# Reshaping a nanobody against an HxlR-type protein

The target is an HTH hxlR-type domain-containing protein, and the binder is a nanobody (VHH). The starting design has no reliably predicted position on the target, so there are no initial contacts to describe. All structures and changes in binding here are computed, not measured.

Target sequence: MDPCPVSRTAGVISGKWTILLVRDLAEGRSRFCELERSLAGISPRTLSLRLRALEEEGIVERQTFPEVPPRVEYALTSKGLDLLPIIEDMRAYGLRWLGDADDCMPADVPDAAAVAG

Starting nanobody: QLQLVESGGGLVQAGGSLRLSCTASGSTYYMGWFRQGPGKEREFVASIIVSTDFTYYADSVKGRFTISRDNAKNTLYLQMNSLKSEDTAVYYCAARALYRREKSMYHWGKGTRVTVSS

Modelled complex:
């Protein structure tokens, strides 16, 4: 295992979808279909693989409720919630250096009418 | 069983301010505010990690709303300034309980209505 904690953390959050998935879970989305909708362009297979990987890392927990049919929900663990400061630093960097649009909307929502300029 | 009681909603003119409160009956790790406007899905507003006091805001409220907590009273606050008509919603307090294993999901309050008139 790489001894550098920055390198290990980079490995955990690598790829476009992983950190966006953490963001969307922190914003209260808990069901697979909600996450699929908010992460427009993600395939169900990719979403499933990312959720499983985050579960294995202890960042996400999955809970099955004994309803008919069973209800499955996902949530961030304490370990997962501690990624939120990193997300905010990414936002600050993006605003400063990578454009001035303050748009962290999920790609599944076309909101051109809310920003006419 | 964790219970959350919100208060502070009401009618306010655009540009005005309101402060919402939420009192929790037990220990929490993560607390936040969500809202549901007419005909819309429930959406995230702001949250706080209790152990670190780290705060996180939806882009639509950043700079206008401030989340805070009083540990002694086990009370979460949302100071809402520069209110706009699009902030009209039922605001819900949400929390994750500290005492449960990581299988506990969000606990929700009943909500408090905020109406912003022009």
């Amino acid at each position: 295992m790489d001894p550098c904690p920055v390198s290990r953390t980079a490995g955990v959050i690598s790829g476009k979808w992983t950190i966006l998935l953490v963001r969307d879970l922190a914003e209260g989305r808990s069901r697979f279909c909600e996450l699929e909708r908010s992460l427009a362009g993600i395939s169900p297979r990719t979403l499933s693989l990312r959720l499983r990987a985050l579960e294995e890392e202890g960042i996400v927990e999955r809970q099955t409720f004994p309803e008919v049919p069973p209800r499955v929900e996902y949530a961030l663990t304490s370990k997962g919630l501690d990624l939120l400061p990193i997300i905010e630093d990414m936002r600050a960097y993006g605003l400063r250096w990578l454009g001035d649009a303050d748009d962290c909307m999920p790609a599944d929502v076309p909101d051109a009418a809310a920003v006419a300029g | 069983q964790l219970q959350l009681v919100e208060s502070g909603g009401g009618l306010v003119q655009a540009g005005g301010s309101l402060r919402l409160s939420c009192t929790a009956s037990g220990s929490t790790y993560y607390m936040g505010w969500f809202r549901q406007g007419p005909g819309k899905e429930r959406e995230f507003v702001a949250s706080i990690i209790v152990s670190t006091d780290f705060t996180y805001y939806a882009d639509s409220v950043k700079g206008r709303f401030t989340i805070s907590r009083d540990n002694a009273k086990n009370t979460l606050y949302l100071q809402m300034n520069s209110l706009k008509s699009e902030d009209t919603a039922v605001y819900y307090c949400a929390a994750r309980a500290l005492y449960r294993r990581e299988k506990s999901m969000y606990h929700w309050g009943k909500g408090t209505r905020v109406t912003v008139s022009s």

Residues are numbered sequentially along each chain, not by an antibody scheme. Each variant edits the best nanobody so far, called the reference.

## 1. Lys103Asn

For the Lys103Asn variant, predicted affinity rises relative to the starting design. The nanobody now takes a defined position, with its Asn103 making a backbone hydrogen bond to Arg71 on a target strand. A backbone bond does not explain the side-chain preference, though removing a positive charge near that arginine may help. This variant becomes the reference.

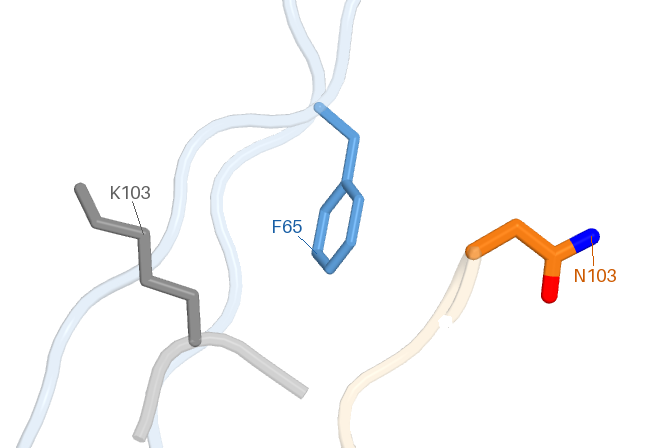
Lys103Asn near target Phe65, with the old binder laid onto the new pose, the old side chain gray, the new one orange and target residues blue. The close-ups each come from a single predicted structure, whose polar contacts are dashed; the text goes by what most predictions agree on, which may be fewer bonds.

## 2. Tyr29His + Met105His

The Tyr29His + Met105His variant is predicted to associate far less readily than the reference, and its placement becomes uncertain. In the reference, binder Tyr29 rests against target Leu81, while binder Met105 lies across target Glu61, Gln63, Phe65, Glu73, Tyr74 and Ala75. A polar, rigid histidine may fit those strands poorly, but either edit could be responsible.

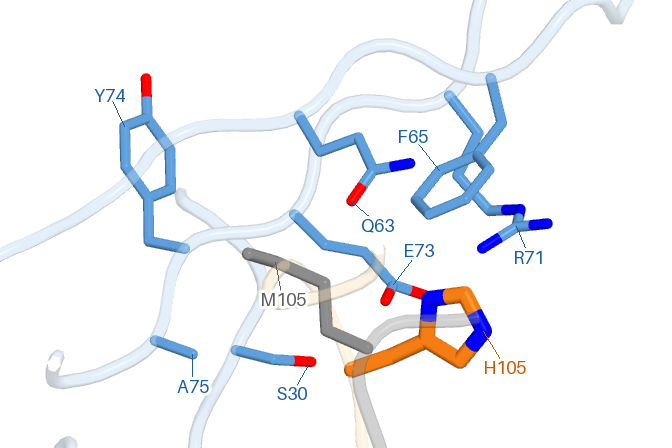
Met105His, overlaid on the reference pose, near target Gln63, Phe65 and Glu73.

## 3. Tyr30Phe + Phe54Pro

One would expect Tyr30Phe + Phe54Pro to bind much more weakly than the reference. No dependable pose emerges. Phenylalanine lacks the hydroxyl with which binder Tyr30 can bond to the backbone of target Ala26, and proline removes the aromatic ring that binder Phe54 lays on target Leu84 and Pro85. Both losses plausibly matter.

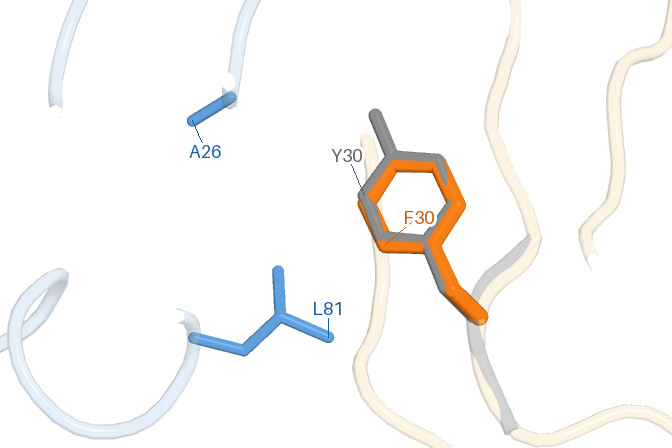
Tyr30Phe, overlaid on the reference pose, beside target Ala26 and Leu81.

## 4. Tyr29Asn + Tyr99Arg

Set against the reference, Tyr29Asn + Tyr99Arg comes out better in predicted binding. Binder Asn29 keeps the contact with target Leu81 and adds a hydrogen bond to target Ser78, although binder Tyr106 loses its bond to the backbone of target Leu25. Neither tyrosine nor arginine at binder position 99 touches the target consistently. The contacts cannot tell us which edit helps, and both are carried forward.

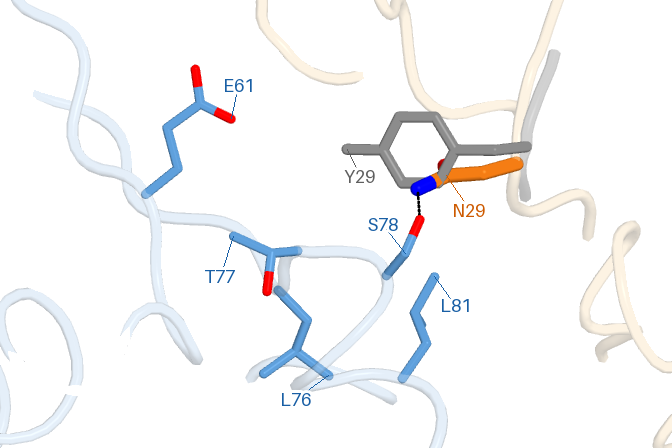
Tyr29Asn beside target Leu76, Thr77, Ser78 and Leu81.

## 5. Ile49Thr + Ser104Tyr

With Ile49Thr + Ser104Tyr, computed affinity falls sharply, leaving no clear binding position. Binder Ile49 normally meets target Leu81 and Leu84, a greasy patch that probably suits threonine less well. Binder Ser104 hydrogen bonds to target Glu73, where a bulky tyrosine may not fit. The reference stays.

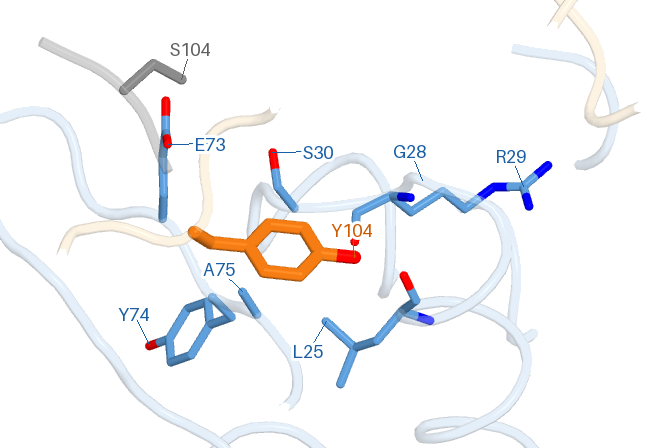
Ser104Tyr, overlaid on the reference pose, near target Gly28, Ser30 and Glu73.

## 6. Glu102Phe + Asn103Tyr

The Glu102Phe + Asn103Tyr variant is modelled as engaging the target far less readily than the reference. Binder Glu102 only grazes target Phe65 beforehand, while binder Asn103 supplies the backbone bond to target Arg71. Two adjacent aromatic rings may distort this binder loop, but there is no trustworthy pose in which to check.

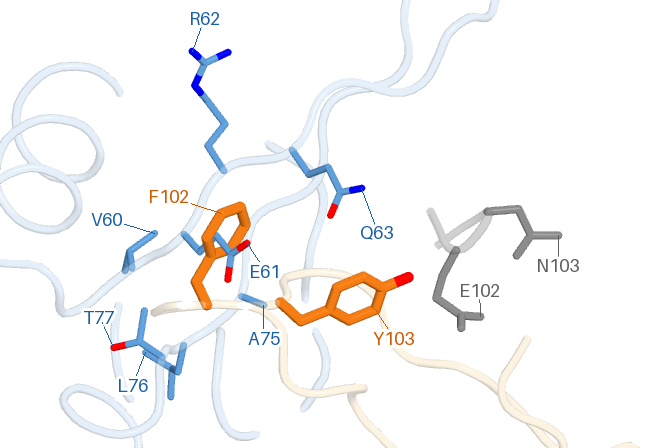
Glu102Phe + Asn103Tyr, overlaid on the reference pose, near target Glu61, Gln63 and Ala75.

## 7. Ser104Gly

Ser104Gly is expected to bind more weakly than the reference. The serine's hydrogen bond to target Glu73 disappears, and glycine merely brushes target Phe65, Arg71 and Glu73. The cost could come from the missing hydroxyl or from the extra backbone freedom that glycine brings. Serine is retained.

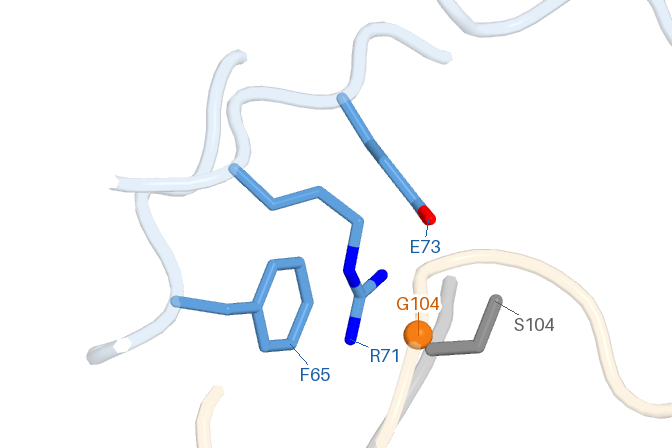
Ser104Gly beside target Phe65, Arg71 and Glu73.

## 8. Asn103Gln + Met105Arg

For Asn103Gln + Met105Arg, the prediction is far worse than for the reference, with no settled pose. Both original binder residues make backbone hydrogen bonds to one target strand, Asn103 to Arg71 and Met105 to Glu73. Arginine puts a charge where methionine fits closely, which may be costly despite the target glutamates nearby. The longer glutamine could also contribute.

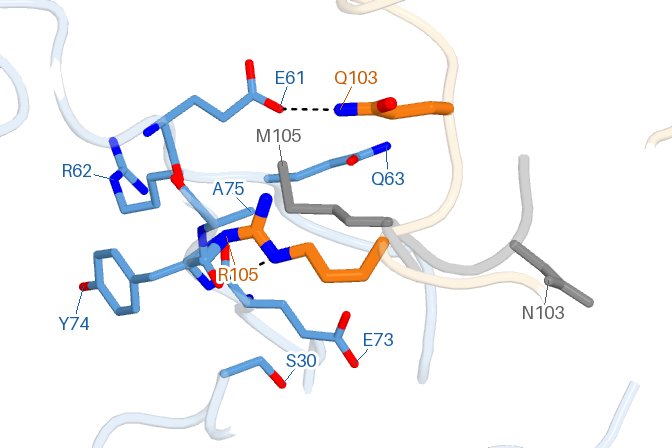
Asn103Gln + Met105Arg with target Glu61, Gln63, Glu73 and Tyr74.

## 9. Arg96Leu + Met105Tyr

For Arg96Leu + Met105Tyr, predicted affinity drops steeply and the nanobody cannot be placed reliably. In the reference, binder Arg96 forms a salt bridge with target Glu61, touches target Ala75 and bonds to the backbone of target Leu76. A leucine side chain can make neither polar interaction, and tyrosine replaces the flexible Met105 with a broad ring. This pair alone cannot separate the two effects.

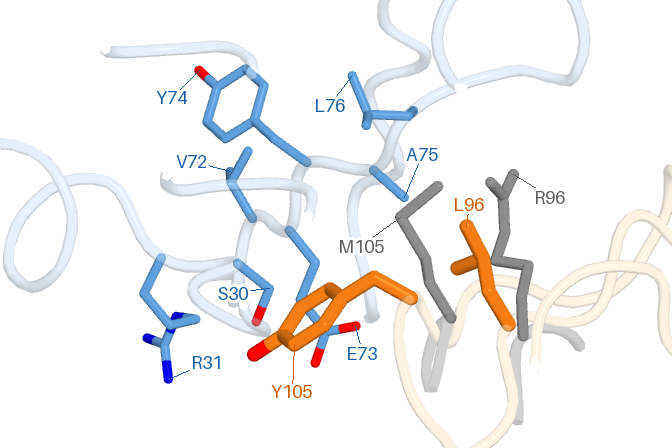
Arg96Leu + Met105Tyr, overlaid on the reference pose, near target Glu73, Ala75 and Leu76.

## 10. Thr52Asn + Arg96Leu

The Thr52Asn + Arg96Leu variant is predicted to associate more readily than the reference, and replaces it. Binder Leu96 gives up the arginine's polar contacts but still sits against target Ala75. Binder position 52 just skims target Asp82, as before. Elsewhere, binder Tyr30 reaches target Leu84, and binder Tyr106 meets target Gly28 and regains its bond to the backbone of target Leu25.

A better overall fit may outweigh the lost salt bridge, though neither edit earns sole credit. Since leucine is tolerated here, Met105Tyr looks the likelier problem in variant 9.

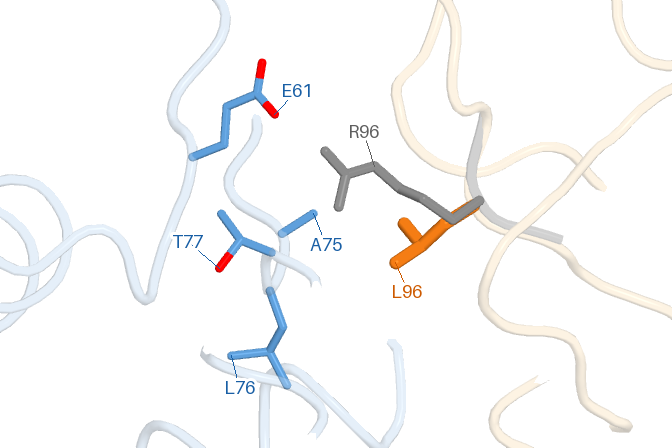
Arg96Leu beside target Glu61, Ala75 and Leu76.

## 11. Glu102Asp

One would expect Glu102Asp to hold the target less tightly than the reference does. Aspartate keeps the negative charge on a side chain one carbon shorter, and both residues make only glancing contact with target Phe65. The contacts do not explain the loss.

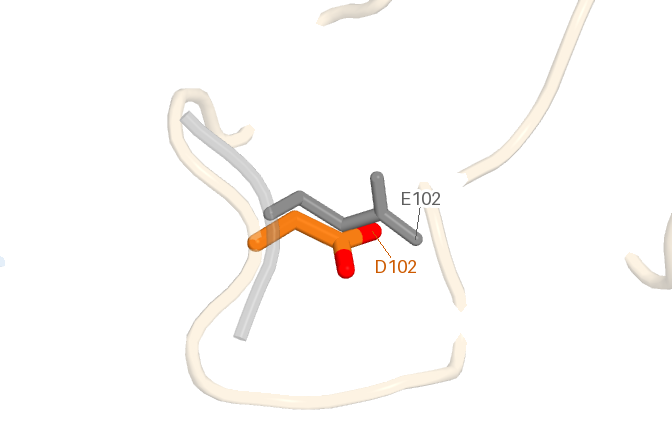
Glu102Asp, with no target residue close enough to be drawn.

## 12. Met105Pro

Compared with the reference, Met105Pro is far worse in computed binding and has no dependable pose. Proline cannot stretch across the target strands as methionine does. It also constrains the backbone and lacks an amide hydrogen, which may disrupt the backbone bond to target Glu73. This single edit ties the loss directly to binder position 105.

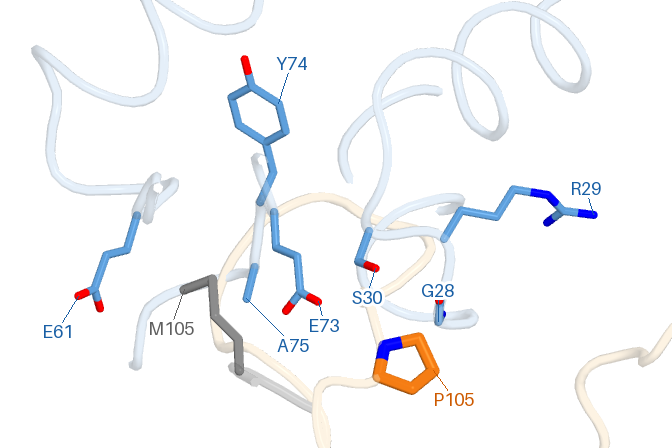
Met105Pro, overlaid on the reference pose, near target Glu61, Glu73, Tyr74 and Ala75.

## 13. Tyr30Ile + Asn103Tyr

With Tyr30Ile + Asn103Tyr, modelled affinity falls a long way, and the pose is again uncertain. Isoleucine cannot reproduce the side-chain bond from binder Tyr30 to the backbone of target Ala26, and may cover less of target Leu81 and Leu84. Tyrosine at binder position 103 might disturb the bond to target Arg71, but as in variant 6, its effect is not isolated.

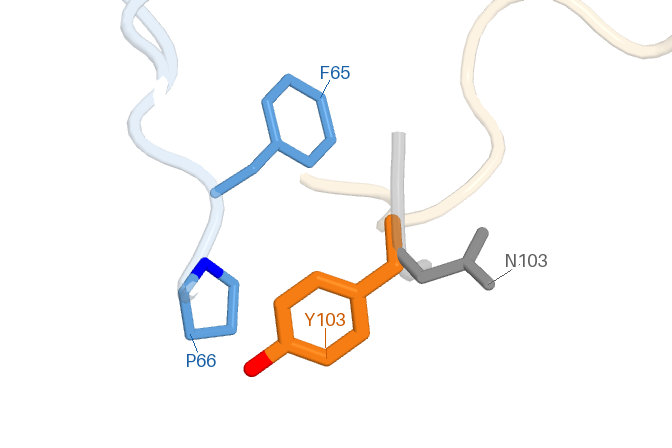
Asn103Tyr near target Phe65 and Pro66.

## 14. Asn29Tyr

The Asn29Tyr variant is predicted to bind more readily than the reference, and is carried forward. The restored tyrosine trades a hydrogen bond to target Ser78 for one to the backbone of target Leu76, and lies against target Thr77 and Leu81. The ring's added contact plausibly explains the gain, which comes even though binder Ser104 loses its bond to target Glu73.

This hints that Tyr99Arg supplies the benefit in variant 4, although the surrounding sequence has since changed.

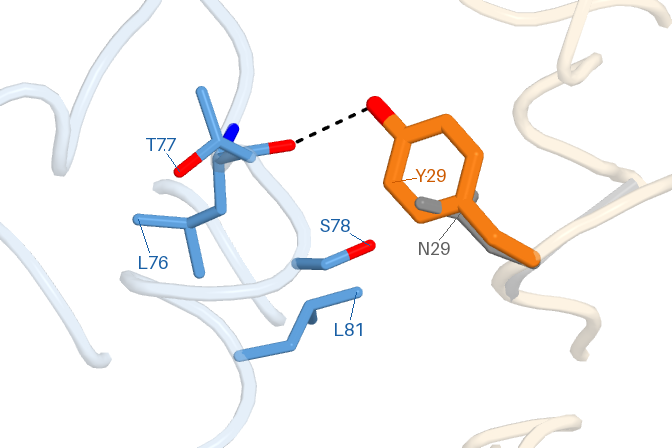
Asn29Tyr beside target Leu76, Thr77, Ser78 and Leu81.

## 15. Tyr30Leu + Asn52Thr

Tyr30Leu + Asn52Thr is expected to bind much more weakly than the reference. Binder Leu30 still touches target Leu81 but loses the tyrosine's contacts with target Ala26 and Leu84. The nanobody shifts, and its Tyr29 comes away from target Leu76, Thr77 and Leu81. Binder position 52 remains in faint contact with target Asp82. The contacts point toward Tyr30Leu, without clearing Asn52Thr.

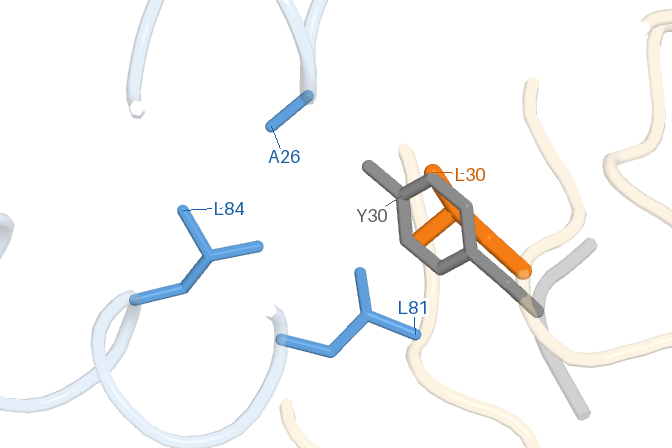
Tyr30Leu with target Ala26, Leu81 and Leu84.

## 16. Phe54Arg

Against the reference, Phe54Arg fares far worse in predicted binding, with no reliable placement. Binder Phe54 rests on Leu84, Pro85 and Glu88 of a target helix. Arginine could in principle pair with the glutamate, but this largely nonpolar patch appears to prefer the ring.

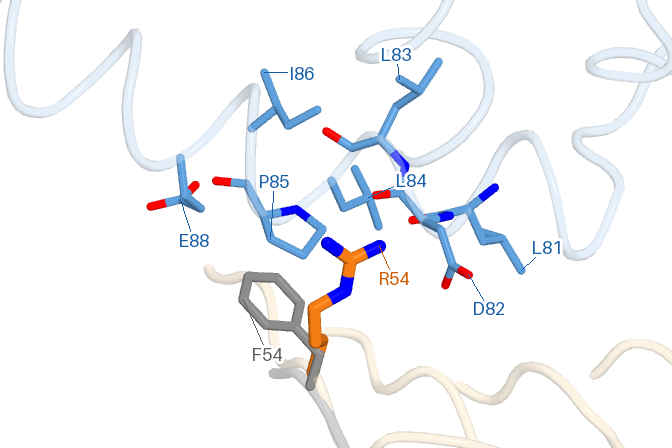
Phe54Arg, overlaid on the reference pose, near target Leu84, Pro85 and Glu88.

## The resulting design

Variant 14 is the best overall, with far better predicted binding than the start and a confidently modelled interface. It differs from the start by Thr52Asn + Arg96Leu + Tyr99Arg + Lys103Asn.

Final nanobody: QLQLVESGGGLVQAGGSLRLSCTASGSTYYMGWFRQGPGKEREFVASIIVSNDFTYYADSVKGRFTISRDNAKNTLYLQMNSLKSEDTAVYYCAALALRRRENSMYHWGKGTRVTVSS

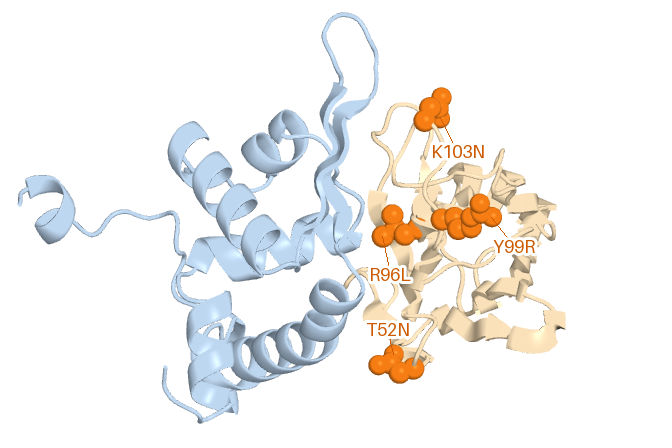
The final complex, with the target pale blue, the binder pale orange and side chains that differ from the start as orange spheres.

## What this target wants from a binder

The predictions favor aromatic and nonpolar cover for the target helix bearing Leu81, Leu84 and Pro85, supplied by binder Tyr29, Tyr30, Ile49 and Phe54. Both tyrosines also hydrogen bond to the target backbone. Single edits support Tyr29 and Phe54, while the evidence for Tyr30 and Ile49 comes from pairs.

Along the target strands, they favor a flexible, nonpolar methionine at binder position 105 and asparagine over lysine at 103, both making backbone bonds. Nearby in the binder, serine is preferred to glycine at 104 and glutamate to aspartate at 102. Leucine serves at 96 without a salt bridge.

Positions never edited complete the modelled interface. Binder Phe34, Phe44, Tyr56 and Tyr106 gather around the target stretch from Leu25 to Gly28, and binder Asp59, Lys62 and Arg100 form salt bridges with target Arg91, Glu88 and Glu61, respectively.

In the binder, the predictions argue most directly against proline at 105 and arginine at 54. More broadly, every variant that replaces Tyr30, Phe54 or Met105 is predicted to bind far more weakly.